# Side-chain chemistry at a nanobody interface with a Streptomyces regulator

A surface that mixes aliphatic groups with charges of both signs poses a chemical problem: a binder must cover the nonpolar atoms without stripping charged groups of water and leaving them unpartnered. The site considered here, on a helix-turn-helix transcriptional regulator from Streptomyces, sets alanine, leucine and valine among acidic residues and arginines. All structures and binding effects below are computed, so they are plausible estimates rather than measurements.

Target sequence: MPRFRTLHPRSESDRLGTDTRSFWPLVCRVPTRRTPRPDWVLARRVALGHRLAQLRQAAELSQEELGNLAGLERRTIQRFEAGARDPRYSDLLLLAHALRVHVTDLLL

Starting nanobody: QLQLVESGGGLVQAGGSMRLSCAASRNIFDFVLGWHRQAPGKQRELVAKIAIARITYADSVKGRFTISRDNTKNTVYLQMNSLKVEDTAVYYCAATDIRTLNTYWGQGTQVTVSS

Folding the sequences together gives this model.
Amino acid sequence: MPRFRTLHPRSESDRLGTDTRSFWPLVCRVPTRRTPRPDWVLARRVALGHRLAQLRQAAELSQEELGNLAGLERRTIQRFEAGARDPRYSDLLLLAHALRVHVTDLLL
Amino acid sequence: QLQLVESGGGLVQAGGSMRLSCAASRNIFDFVLGWHRQAPGKQRELVAKIAIARITYADSVKGRFTISRDNTKNTVYLQMNSLKVEDTAVYYCAATDIRTLNTYWGQGTQVTVSS
Repeated sequence: MPRFRTLHPRSESDRLGTDTRSFWPLVCRVPTRRTPRPDWVLARRVALGHRLAQLRQAAELSQEELGNLAGLERRTIQRFEAGARDPRYSDLLLLAHALRVHVTDLLL
Repeated sequence: QLQLVESGGGLVQAGGSMRLSCAASRNIFDFVLGWHRQAPGKQRELVAKIAIARITYADSVKGRFTISRDNTKNTVYLQMNSLKVEDTAVYYCAATDIRTLNTYWGQGTQVTVSS
């Protein structure tokens, strides 16, 4: 993402067809779709898991009880708290509701 | 931020009953609420606690004391029945904000049980 990109503006006319900027990428070396998360992102996931455990413990709920209230399995709670699984936003909403807090309280 | 004011304490005869109230300055729906007590020369101890999934009592008060709350009045109660001289203490209301982990305390109310 260089700051002084001299990307050519759109000065060429459209070609016949729907694909005005199509080109064939180098298909023999298709990039993997599994880009590793950067360390700082993984650290935030671990921090979210610790925050979830902190709120759950402060509410005096077991992982199973929180799971029951949130409609999630106990093992899912366990993995979220360990930072071993990335919660979906819908999971965060259900957890916050069960804990009687706002979803932003999970995000620090 | 949160102020707690206890009321209802005083002198009561052994075997009698008393109800303590704790008024909160704002909504306490998302708090873990409790009553603690401190007798002269002793450490403060948990008496009763009310949380999302359960109520907990100290063994010494089970069957005699009942904690409850009224979220519409932002108030927590301790009904104390069959009082004993050993229940003589200053009783403190406590509220723990699960979001910040801060615990707020009232100034306490004296309960004295005479024989």

Numbering runs sequentially along each chain, not by an antibody scheme. Mutations are always in the nanobody, and each trial is compared with the parent sequence, the best design up to that point.

At the start, the nanobody's first binding loop, CDR1, lies against target Arg100. CDR2 meets target Glu60, Leu61, Glu65, Leu99 and Arg100, while CDR3 reaches target Arg51, Ala58, Ala59, Val101 and Asp105.

## The footprint of the three loops

Trial 1 combines Ile52Thr and Arg54Lys in CDR2 with Leu101Tyr in CDR3, and is predicted to bind worse. In the parent sequence, Ile52 rests on target Leu61, Leu99 and Arg100, while Arg54 hydrogen-bonds to the backbone of target Glu60 and forms a salt bridge with target Glu65. Threonine offers less nonpolar surface and lysine fewer donor groups, but the variant cannot be placed reliably, so the cause is uncertain.

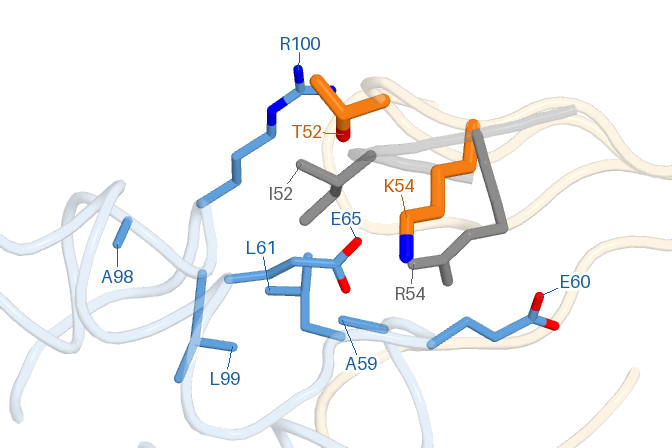
Ile52Thr and Arg54Lys laid onto the parent sequence's pose near target Glu60, Leu61 and Glu65, with old side chains gray, new ones orange and target residues blue. These views use one predicted model apiece and draw its polar contacts as dashes; the text follows the consensus of the predictions, so the two can differ.

In trial 2, Phe29Leu in CDR1 and Ala53Tyr in CDR2 give worse predicted binding. Phe29 originally lies on target Arg100, and Ala53 grazes target Leu61 and Glu65. Either removing a ring or adding one could be costly, and no dependable structure emerges to distinguish them.

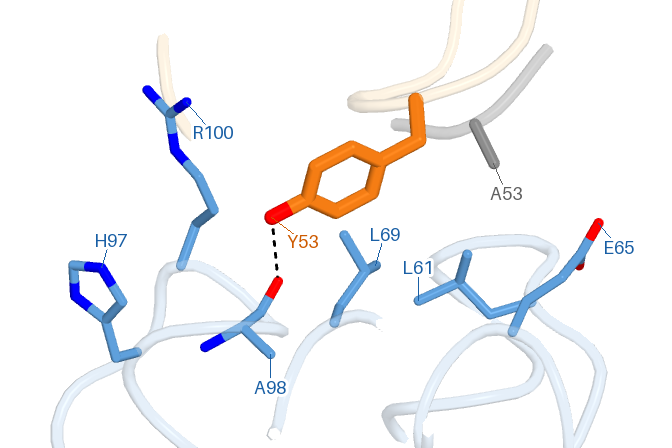
Ala53Tyr beside target Leu61, Glu65 and Leu69.

Trial 3, Arg99His alone in CDR3, is predicted to bind worse. Arg99 lies along target Val101 and Asp105, and its backbone hydrogen-bonds to target Arg51. The variant's placement is unresolved, but a shorter, mostly neutral histidine probably suits the nearby aspartate less well.

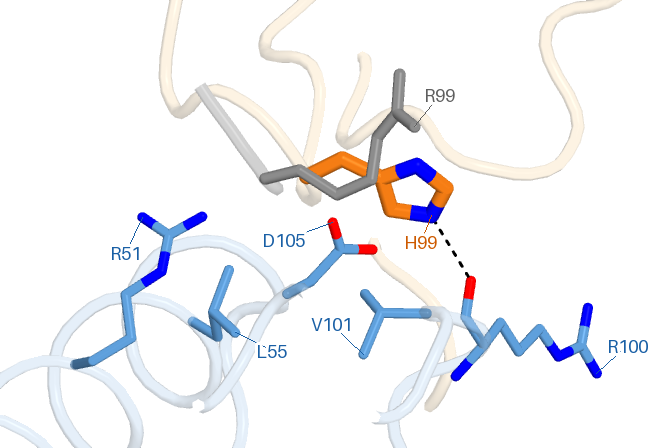
Arg99His with target Arg51, Val101 and Asp105.

Trial 4 pairs Ile52Leu with Leu101Ile, and predicted binding is worse. Ile52 sits on the target's Leu61 and Leu99, whereas Leu101 only brushes target Ala58. Altered branching at position 52 therefore seems the likelier cause, although there is no trustworthy pose to check.

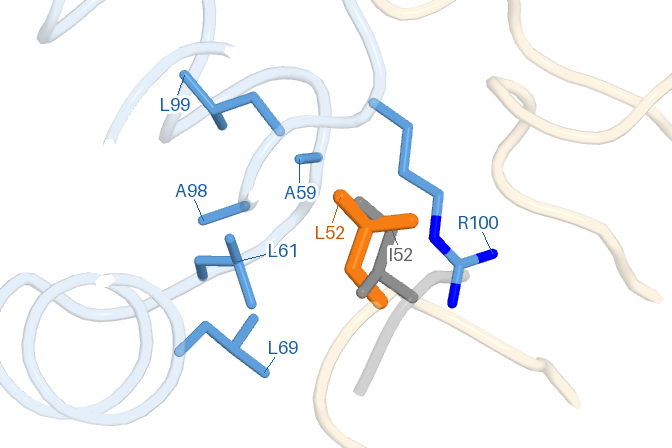
Ile52Leu among target Ala59, Leu61, Leu99 and Arg100.

## The target's Arg100 and Glu60 loops

Trial 5 introduces Phe29Tyr and Asp30His in CDR1 and is predicted to bind better. Tyr29 keeps a ring against target Arg100, and His30 hydrogen-bonds to that arginine's backbone, where aspartate merely lay against the residue. Leu101 also settles onto target Ala58. The new bond may help, though neither mutation is tested alone. Both enter the parent sequence.

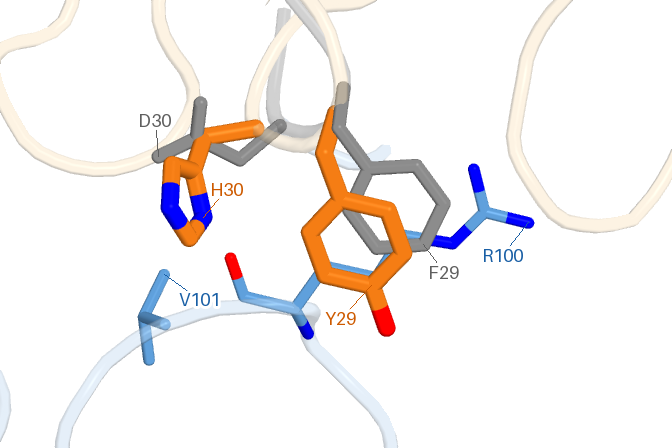
Phe29Tyr and Asp30His beside target Arg100 and Val101.

With Tyr29Ala and Val32Leu in CDR1 and Lys49Pro in CDR2, trial 6 is predicted to bind far worse. It removes the ring on target Arg100 and the salt bridge from Lys49 to target Glu60, and enlarges a residue that skims target Ala58 through Glu60. Proline may also distort the backbone, but the modelled complex is too uncertain to show this.

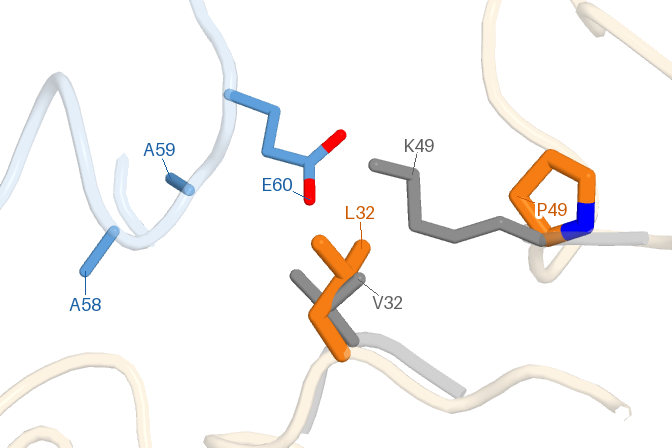
Val32Leu and Lys49Pro laid onto the parent sequence's pose near target Ala58, Ala59 and Glu60.

## CDR3 and the target's Gln54 helix

The single mutation of trial 7, Leu101Gln, is predicted to improve binding. Leucine rests against target Gln54 and Ala58; glutamine keeps those contacts and adds a hydrogen bond to Gln54. An unbranched chain with a polar tip apparently suits this partly polar helix face, and the mutation is carried forward.

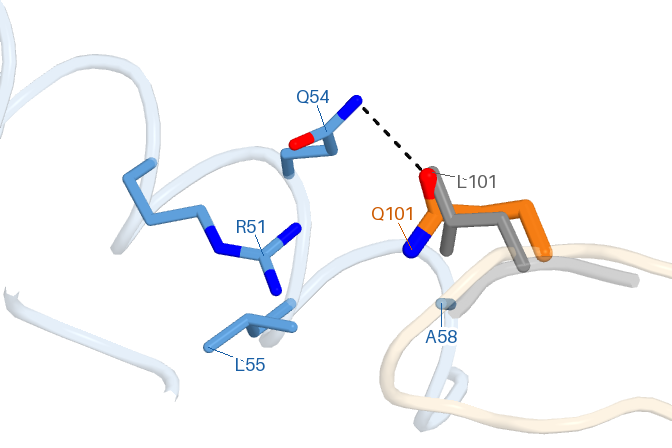
Leu101Gln with target Gln54, Leu55 and Ala58.

Trial 8, Ala53Val with Gln101Met, leaves predicted binding essentially unchanged. Methionine still covers target Gln54 and Ala58 but lacks the hydrogen bond, while Val53 makes fuller contact with target Leu61. A gain may offset a loss, or a long, flexible chain at position 101 may suffice. The parent sequence is retained.

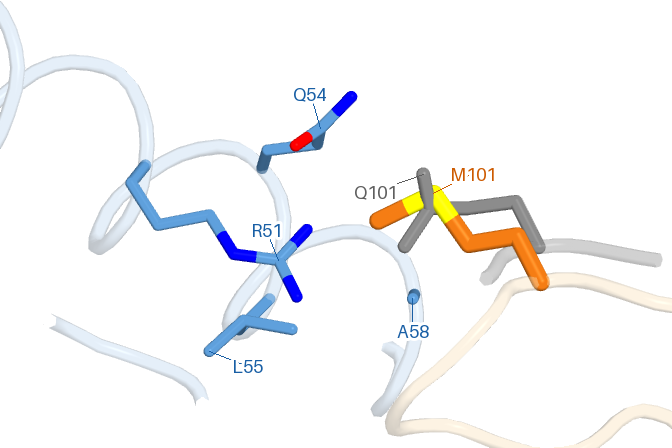
Gln101Met with target Gln54, Leu55 and Ala58.

## The nonpolar patch and its charged rim

Trial 9 brings together His30Ile, Ala51Thr and Ile52Leu, and is predicted to bind far worse. Ile30 touches target Arg100 but gives up histidine's bond to its backbone and the contacts with target Val101 and His102. In CDR2, Thr51 remains peripheral, Leu52 keeps isoleucine's partners, and Ala53 gains contact with target Glu65. The losses at position 30 are the most visible, though a poorer fit at 52 may contribute.

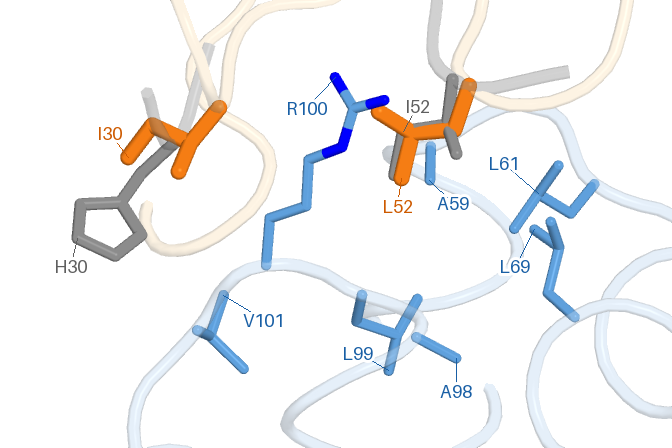
Ile52Leu and His30Ile near target Leu61, Leu99, Arg100 and Val101.

Tyr29Asp and Lys49Asn, in trial 10, make predicted binding worse. Despite its complementary charge, Asp29 scarcely reaches target Arg100, and Asn49 replaces the salt bridge to target Glu60 with a hydrogen bond. His30 also loses its bond to the target backbone, and Ile98 its contact with target Val101, suggesting a wider loosening.

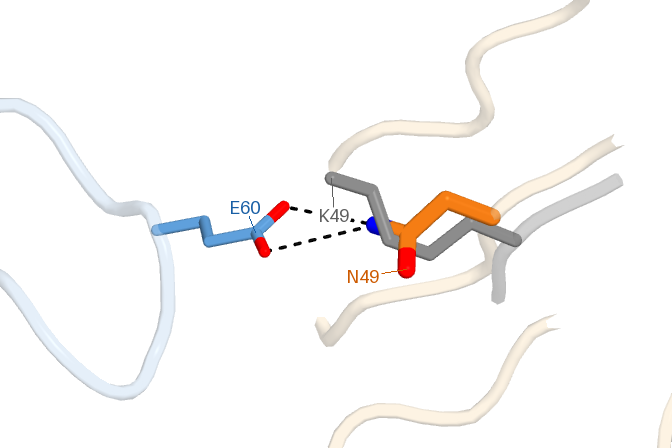
Lys49Asn beside target Glu60.

Trial 11 couples Tyr29Leu with Ile98Val in CDR3 and is predicted to bind worse. Leu29 still meets target Arg100, but without an aromatic face. Val98 retains target Leu55, Ala58 and Ala59 yet falls short of target Val101. Either reduction in size could account for the result.

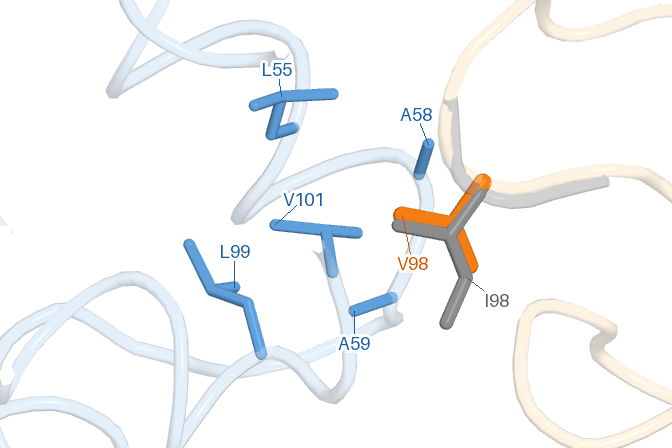
Ile98Val among target Leu55, Ala58, Ala59 and Val101.

Trial 12, comprising His30Asn, Lys49Arg and Ala53Lys, is predicted to bind better. Arg49 preserves the salt bridge to target Glu60, and Lys53 lies along target Leu61 and Glu65, which alanine hardly reached. Asn30 rests on target Arg100 without histidine's hydrogen bond, but the backbone of Tyr29 now bonds to that arginine, and Ile52 gains target Ala59. Extra packing and positive charge near the glutamates plausibly help, although the contributions cannot be separated. All three mutations join the parent sequence.

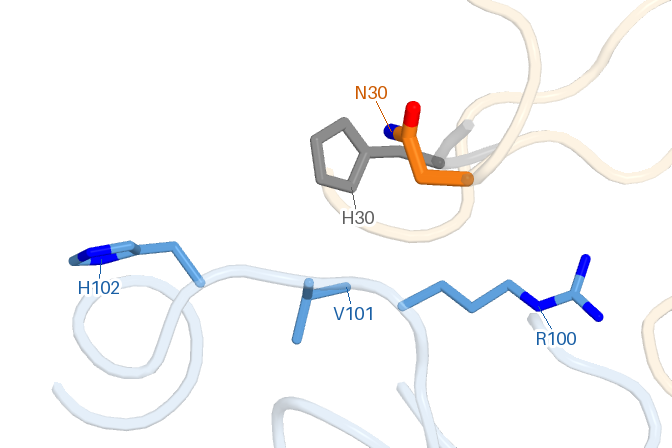
His30Asn beside target Arg100, Val101 and His102.

In trial 13, Tyr29Trp with Ile52Leu is predicted to bind worse. Tryptophan reproduces tyrosine's contacts with target Arg100, whereas Leu52 loses target Leu61 and neighbouring Lys53 loses target Glu65. This points to a preference for isoleucine's shape, without excluding a cost from the larger ring.

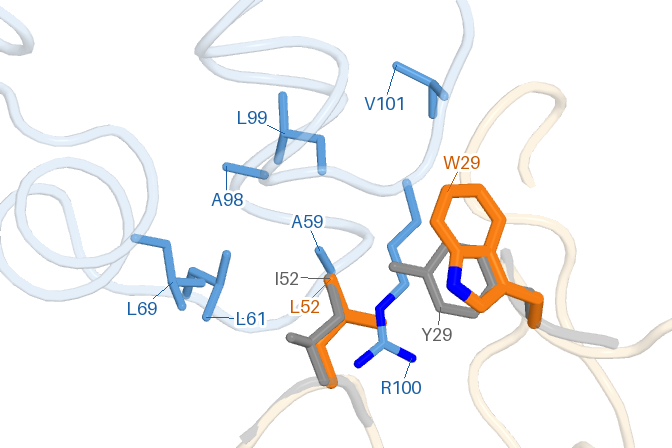
Ile52Leu and Tyr29Trp near target Ala59, Leu61, Leu99 and Arg100.

## Polar contacts at target Gln54, Glu60 and Glu65

Trial 14 makes only Gln101Gly, and predicted binding worsens. Glutamine's hydrogen bond to target Gln54 and its packing there and on target Ala58 disappear, leaving no persistent contact. The side chain thus appears useful, and glycine may also make CDR3 floppier.

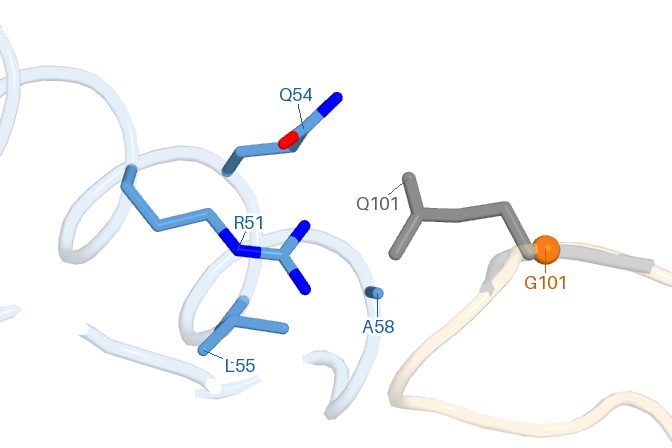
Gln101Gly with target Gln54, Leu55 and Ala58.

Trial 15 combines Tyr29His, Arg49Pro and Arg54Pro and is predicted to bind far worse. Prolines cannot replace the arginines' salt bridges to target Glu60 and Glu65 and may deform CDR2, while histidine offers target Arg100 a smaller ring. With no credible pose for the variant, these remain chemical inferences.

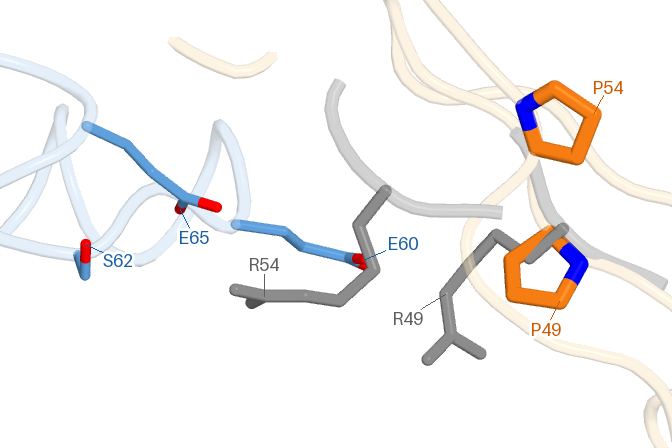
Arg54Pro and Arg49Pro laid onto the parent sequence's pose near target Glu60, Ser62 and Glu65.

For trial 16, Arg54Asn with Gln101Thr, the prediction is far worse binding. The nanobody adopts a different pose, with Asn54 bonded to the backbone of target Gly83 and Thr101 against target Trp40 and Arg44. The shorter side chains presumably cannot sustain the former links to target Glu60, Glu65 and Gln54.

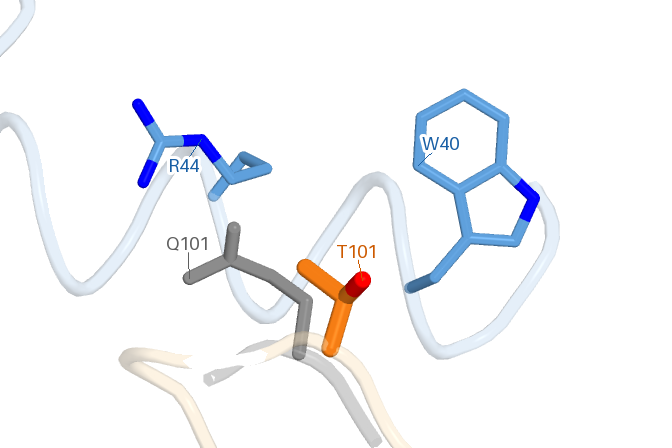
Gln101Thr near target Trp40 and Arg44, with the earlier binder laid onto the new pose.

Trial 17 introduces Ala51Lys and Lys53Ser and is predicted to bind far worse. Lys51 adds a salt bridge to target Glu60, Ser53 trades packing on target Leu61 and Glu65 for a hydrogen bond to the latter, and Val32 gains target Ala59. However, Ile52 loses that alanine, and Arg54 loses its bond to the backbone of target Glu60. The new polar contacts may come at the expense of a better-seated CDR2.

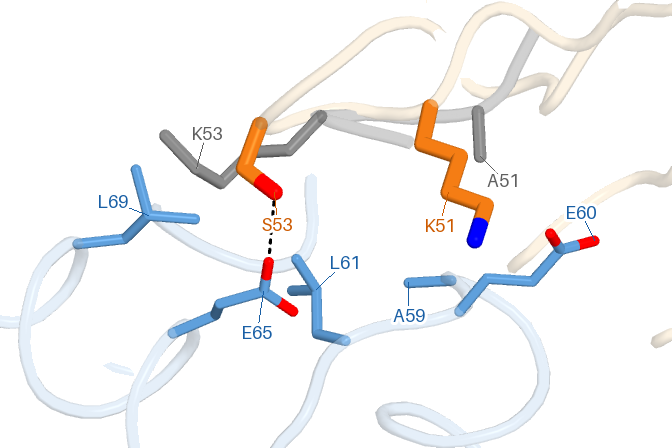
Lys53Ser and Ala51Lys near target Glu60, Leu61 and Glu65.

## The interface as a whole

The best design overall is that of trial 12, which differs from the start by Phe29Tyr, Asp30Asn, Lys49Arg, Ala53Lys and Leu101Gln. It is predicted to bind far better than the starting nanobody, with moderate confidence in the modelled interface.

Final sequence: QLQLVESGGGLVQAGGSMRLSCAASRNIYNFVLGWHRQAPGKQRELVARIAIKRITYADSVKGRFTISRDNTKNTVYLQMNSLKVEDTAVYYCAATDIRTQNTYWGQGTQVTVSS

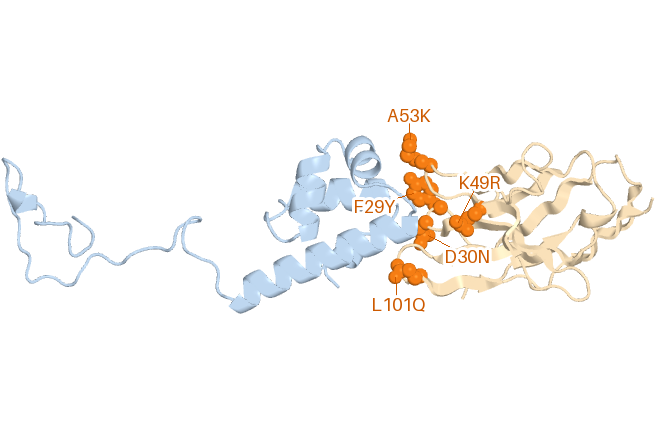
The whole final complex, with the target pale blue, the nanobody pale orange and side chains that differ from the start as orange spheres.

The predictions favor a nonpolar centre bordered by long polar side chains. Isoleucines at nanobody positions 52 and 98 cover the target's Ala58, Ala59, Leu61, Leu99 and Val101. Cationic residues at 49, 53 and 54 face target Glu60 and Glu65, and Arg99 lies beside target Asp105. Tyrosine at 29 and a neutral polar residue at 30 suit target Arg100, while position 101 appears to want a long, unbranched chain, such as glutamine, against target Gln54.

The predictions disfavor histidine at 99 and glycine at 101. On the less direct evidence of combined mutations, they also argue against leucine at 52, proline at 49 or 54, lysine at 51, loss of the ring at 29, and shorter side chains at 49, 54 or 98. An added polar contact appears worthwhile only when the surrounding packing and backbone hydrogen bonds survive it.